# Substitutions in a minibinder against an MPN domain protein

The target was an MPN domain-containing protein from a Chloroflexota bacterium: MPRIPKKLIDEMIAHAVDDLPNEACGQVNGKNNKPLTVNRVKNIAASPFRYSMDPLSMLKLEQAREEAGEYLFAIYHSHVASEAYPSATDIRQAFFPPGEFDHEPMFPECFYILVSLAQDPPEVRAFKISQGGLVEEELINSEDD

The starting design was a 63-residue minibinder: HNMTPEQKKRTRSPLILIGIDHFRKNKEAGDESQAAYQEELKKLIEKSLEKSPELRDLWRSVL

The site combined a helical stretch of the target, from Pro55 to Glu66, with loops carrying Asp54, Phe96, Met106 and Phe107. The binder's first helix lay against Pro55, Met58, Glu62 and the hydrophobic loop residues, while its second ran from Asp54 and Leu56 toward Glu66.

All structures here were predicted, and every effect was computed from them rather than measured. Each mutant was made from, and compared with, the best design so far, called the incumbent.

## Y37W

The binder's Tyr37, in the second helix, packed against the target's Asp54 and Leu56, hydrogen bonding to Asp54 and to the Leu56 backbone. Applied to this binder, Y37W was predicted to be neutral for binding, and the incumbent stayed.

Tryptophan kept a hydrogen bond to Asp54 and touched Pro55 and Leu56, but lost the backbone bond, while several contacts shifted elsewhere. Another aromatic hydrogen-bond donor could apparently do much the same job.

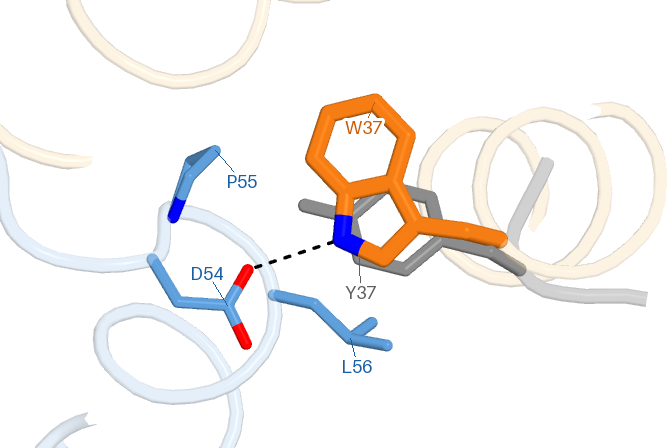
Y37W beside the target's Asp54, Pro55 and Leu56, with the old side chain gray, the new one orange and target residues blue. In every panel, a dashed line is a polar contact in that particular model; the discussion ignores those that don't recur across predictions.

## H22V and K51Y

The binder's His22, in the first helix, rested on the target's Pro55, and Lys51, in the second, formed a salt bridge with Glu66. According to the structural model, the pair decreased binding, so neither was kept.

Valine still touched Pro55, and tyrosine lay against Glu66 without a charge to pair with it. Either substitution, or both, could have been responsible.

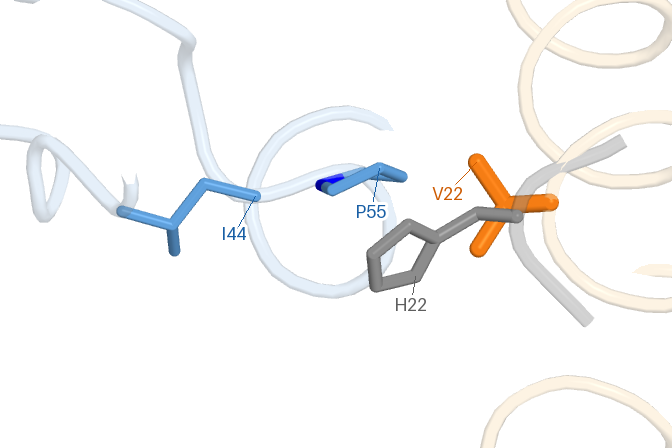
H22V with the target's Ile44 and Pro55.

## R10K

Arg10, in the binder's first helix, had no steady contact with the target. The R10K mutant's predicted affinity was about the same as the incumbent's, and arginine stayed.

Lysine made no steady contact either, so exchanging one positive side chain for another probably altered little.

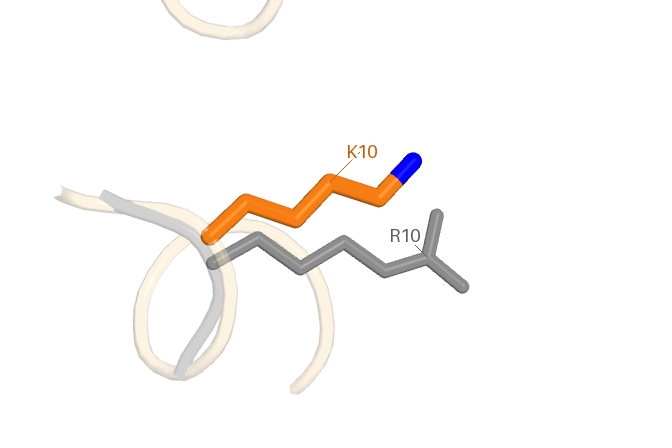
R10K, with no target residue close enough to draw.

## N2D

Asn2, in the binder's N-terminal loop, also lacked a stable contact. N2D was predicted to be neutral for binding and was not retained.

Aspartate added a negative charge but found no partner, which likely explained the indifference.

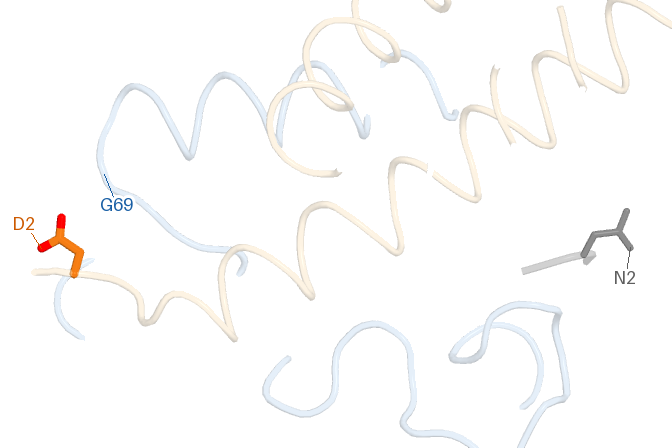
N2D near the target's Gly69, with the old binder laid onto the new pose.

## Y37E

This substitution put glutamate in place of the binder's Tyr37, whose ring and hydroxyl engaged the target's Asp54 and Leu56. In the model, Y37E greatly decreased binding and was discarded.

Glutamate touched Leu56 but made neither hydrogen bond. A carboxylate normally cannot donate one, and its charge may also have repelled Asp54.

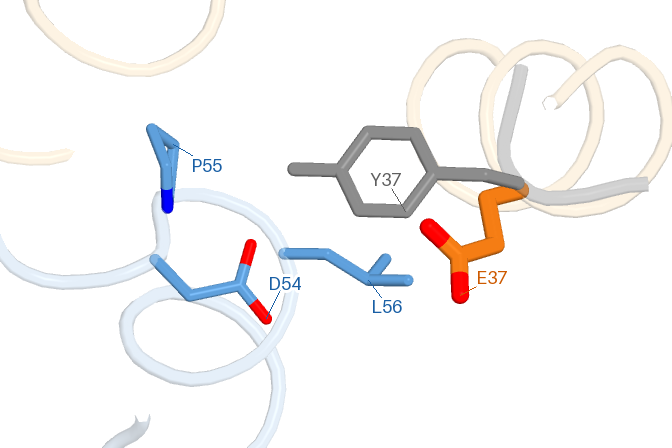
Y37E with the target's Asp54, Pro55 and Leu56.

## Y37M

Methionine next replaced the same tyrosine at the target's Asp54 and Leu56. This mutant's computed affinity was lower than the incumbent's, so Tyr37 remained.

Methionine only grazed Leu56 and formed no hydrogen bonds. Hydrophobicity alone seemed unable to replace a ring bearing a donor, although the predicted penalty was smaller than with glutamate.

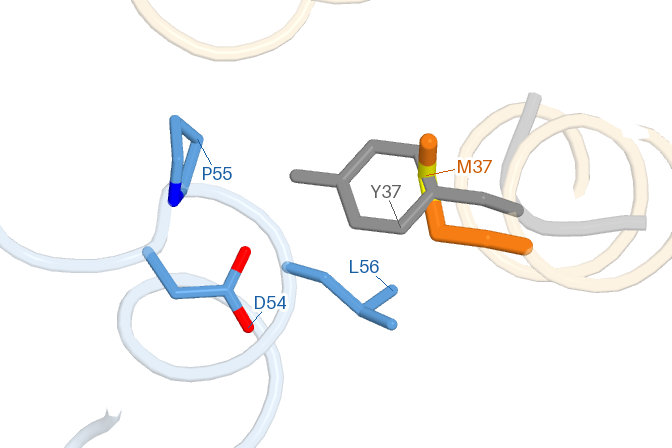
Y37M with the target's Asp54, Pro55 and Leu56.

## L44I and R56K

The binder's Leu44, in the second helix, packed against the target's Leu56, Leu59 and Lys60; its Arg56, in the third, made no steady contact. Together, the substitutions were predicted to benefit binding, and this mutant became the incumbent.

Isoleucine touched just Leu59, and the binder's new Lys56 still had no partner. The contacts did not explain the gain, and neither substitution could be credited alone.

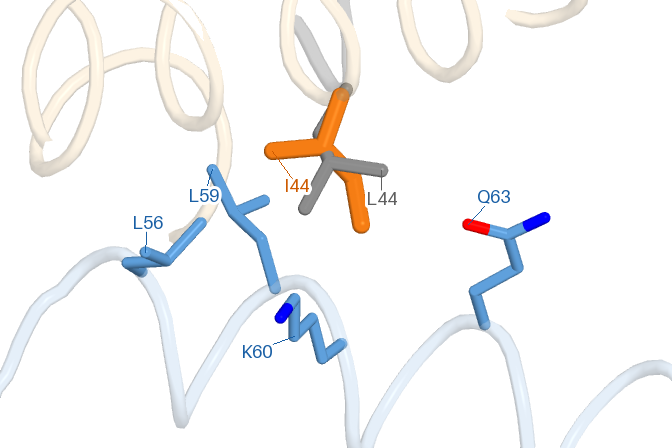
L44I with the target's Leu56, Leu59, Lys60 and Gln63.

## I16F

Ile16, in the binder's first helix, only brushed the target's Leu59. According to the model, I16F decreased binding, and isoleucine stayed.

Phenylalanine packed more fully on Leu59, so added contact was no guarantee of improvement. The bulky ring may have disturbed the binder's own packing, though the contacts did not show why it fared worse.

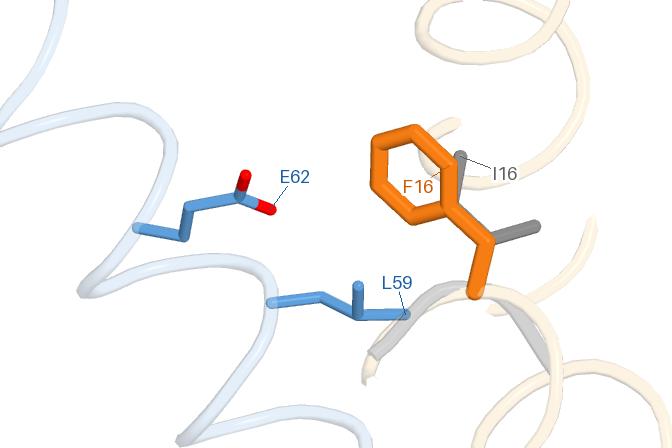
I16F with the target's Leu59 and Glu62.

## P14S

In the incumbent, Pro14 of the first helix lay against the target's Phe96 and Met106. The P14S mutant's predicted affinity was higher, making it the new incumbent.

Serine hydrogen bonded to the Met106 backbone and packed against Met106 and Phe107. Toward the binder's N terminus, Met3 gained contacts with the target's Tyr71 and Glu109, and Gln7 with Glu109. Proline has no hydrogen-bond donor, so serine plausibly helped by anchoring the helix to this loop, perhaps also letting the preceding residues settle against the target.

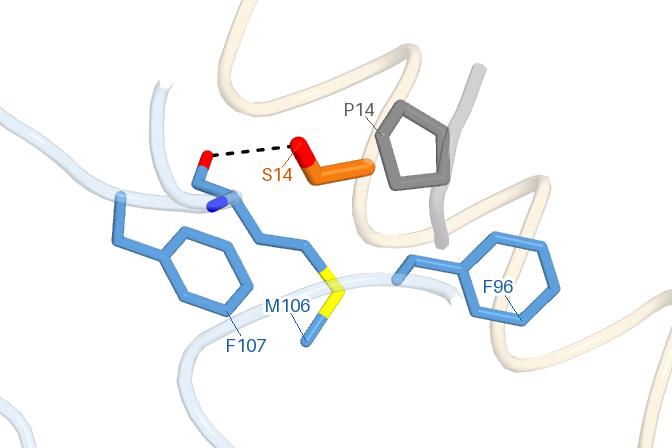
P14S with the target's Phe96, Met106 and Phe107.

## R12L and I18V

In the binder's first helix, Arg12 formed a salt bridge with the target's Glu66, and Ile18 packed against Pro55, Met58, Met106 and Phe107. The pair was predicted to be neutral for binding and was not carried forward.

Leucine lost the bridge and only skimmed Glu62, while the smaller valine retained Pro55 and Met106. The lost contacts may have been dispensable, although opposing effects could have cancelled.

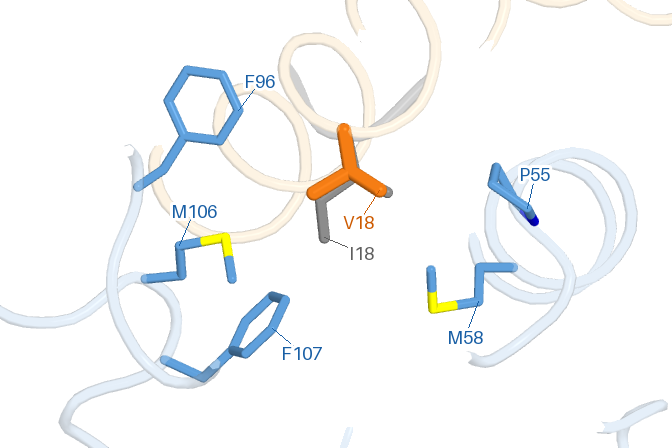
I18V with the target's Pro55, Met58, Phe96, Met106 and Phe107.

## R24A and Y37K

Arg24, in the binder's first helix, had no steady partner, whereas Tyr37 still hydrogen bonded to the target's Asp54 and the Leu56 backbone. In the model, the two substitutions decreased binding and were dropped.

Neither new residue held a contact, and the binder's Leu41 lost its packing on Leu56. Lysine formed no salt bridge with Asp54 despite their opposite charges. Losing tyrosine was the likelier cause, given the earlier mutants, but R24A could not be excluded.

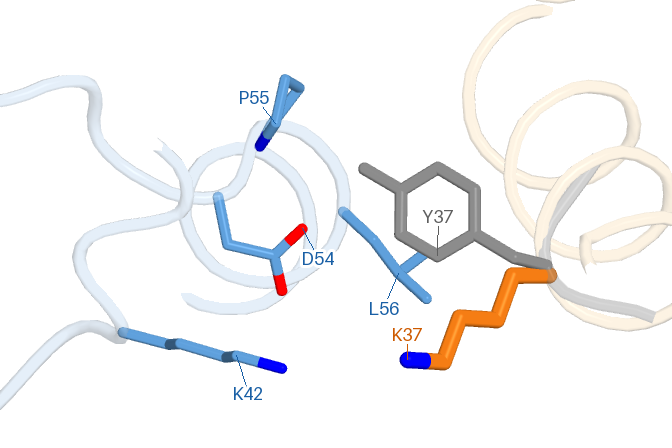
Y37K with the target's Lys42, Asp54, Pro55 and Leu56.

## D21G

Asp21, in the binder's first helix, leaned on the target's Phe96. The D21G mutant's computed affinity roughly matched the incumbent's, and aspartate stayed.

Glycine lost that contact. A carboxylate is a poor partner for a hydrophobic ring, so it had probably contributed little.

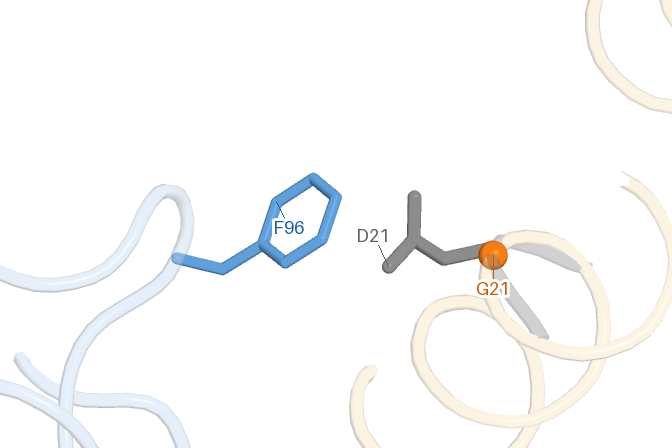
D21G with the target's Phe96.

## I44W

The binder's Ile44 now touched the target's Leu59 and Lys60. I44W was predicted to be neutral for binding, so the incumbent stood.

Tryptophan spread across Leu56, Leu59, Lys60 and Gln63. The position evidently had room for a large hydrophobic side chain without rewarding the extra reach.

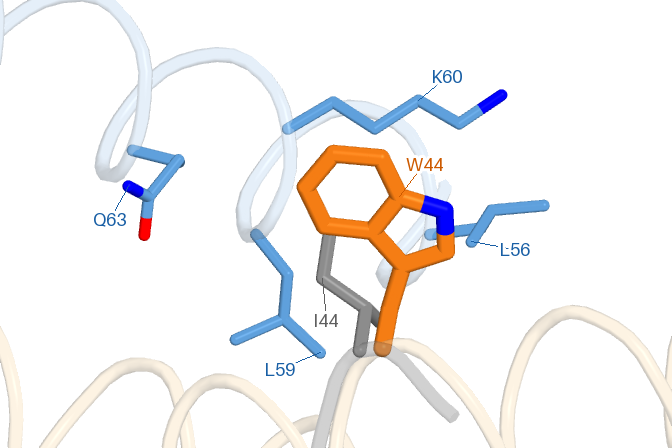
I44W with the target's Leu56, Leu59, Lys60 and Gln63.

## L15I

Leu15, in the binder's first helix, sat against the target's Met58, Glu62 and Phe107. According to the model, L15I left binding essentially unaffected, and it was not adopted.

Isoleucine kept those partners and added Leu59, while the binder's Arg12 gained contact with Glu62. The two isomers appeared to cover this patch about equally well.

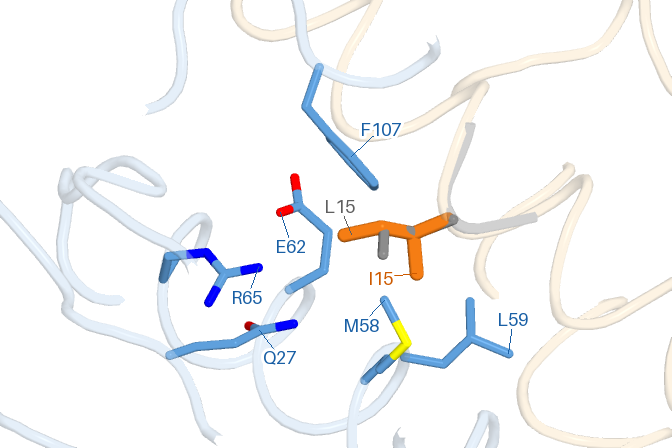
L15I with the target's Gln27, Met58, Leu59, Glu62, Arg65 and Phe107.

## K51N

This substitution changed only the binder's Lys51, a salt-bridge partner of the target's Glu66. The mutant's predicted affinity was about the same as the incumbent's, and lysine remained.

Asparagine made no steady contact, suggesting that the bridge was worth little, as is common at protein surfaces. The earlier setback with H22V and K51Y therefore probably had another cause, such as the valine or the tyrosine's bulk.

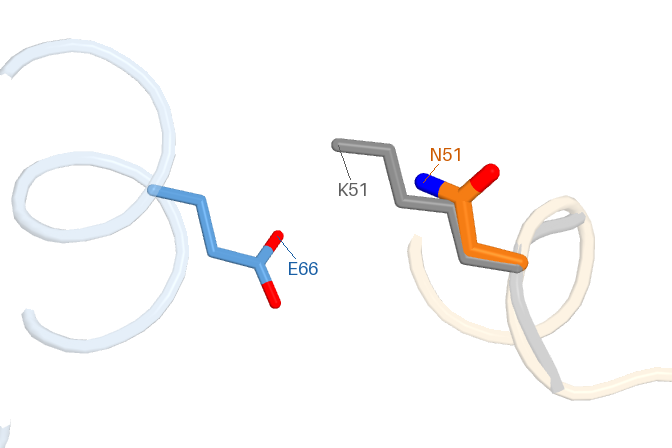
K51N with the target's Glu66.

## E40P

Glu40, in the binder's second helix, packed on the target's Leu56 and formed a salt bridge with Lys60. E40P was predicted to be neutral for binding and was not kept.

Proline preserved the Leu56 contact but lost the bridge, which seemed expendable. Proline often disrupts helices, and the contacts did not reveal why it was tolerated here.

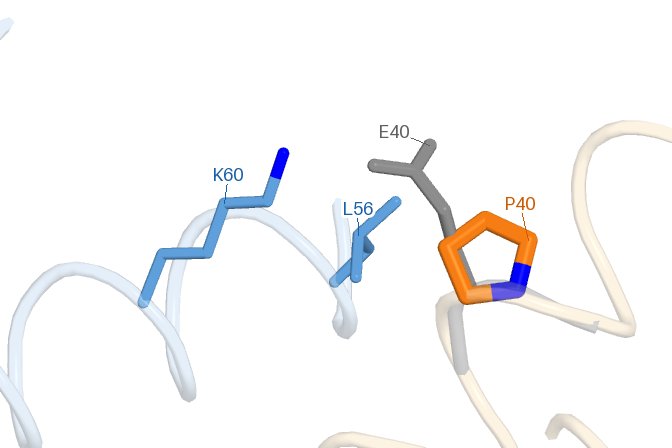
E40P with the target's Leu56 and Lys60.

## The resulting design

The best design carried P14S, L44I and R56K. It was predicted to bind far better than the starting design, with a confidently modelled interface: HNMTPEQKKRTRSSLILIGIDHFRKNKEAGDESQAAYQEELKKIIEKSLEKSPELKDLWRSVL

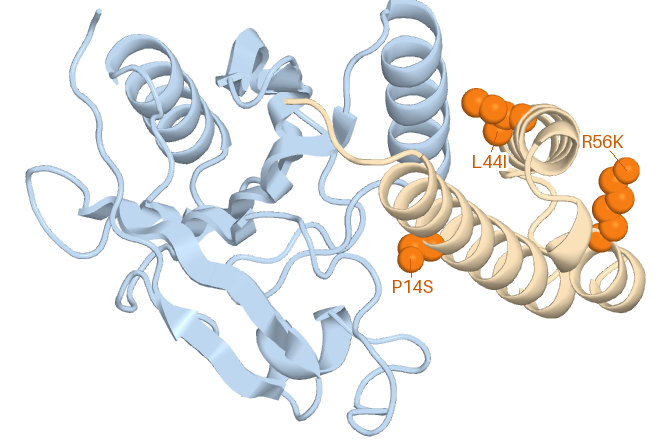
The final complex, with the target pale blue, the binder pale orange and side chains that differ from the start as orange spheres.

## What this target wants from a binder

The predictions favored an aromatic hydrogen-bond donor, tyrosine or tryptophan, at binder position 37, facing the target's Asp54 and Leu56. At position 14 they favored serine, a small donor able to reach the Met106 backbone, over proline.

Hydrophobic binder residues carried much of the remaining interface: leucine or isoleucine at 15 and isoleucine at 18 against Met58 and Phe107, and isoleucine or tryptophan at 44 against Leu59. The salt bridges from positions 40 and 51 and the side chain at 21 each appeared optional.

The models argued against glutamate, methionine and probably lysine at 37, phenylalanine at 16, and the combination of H22V with K51Y.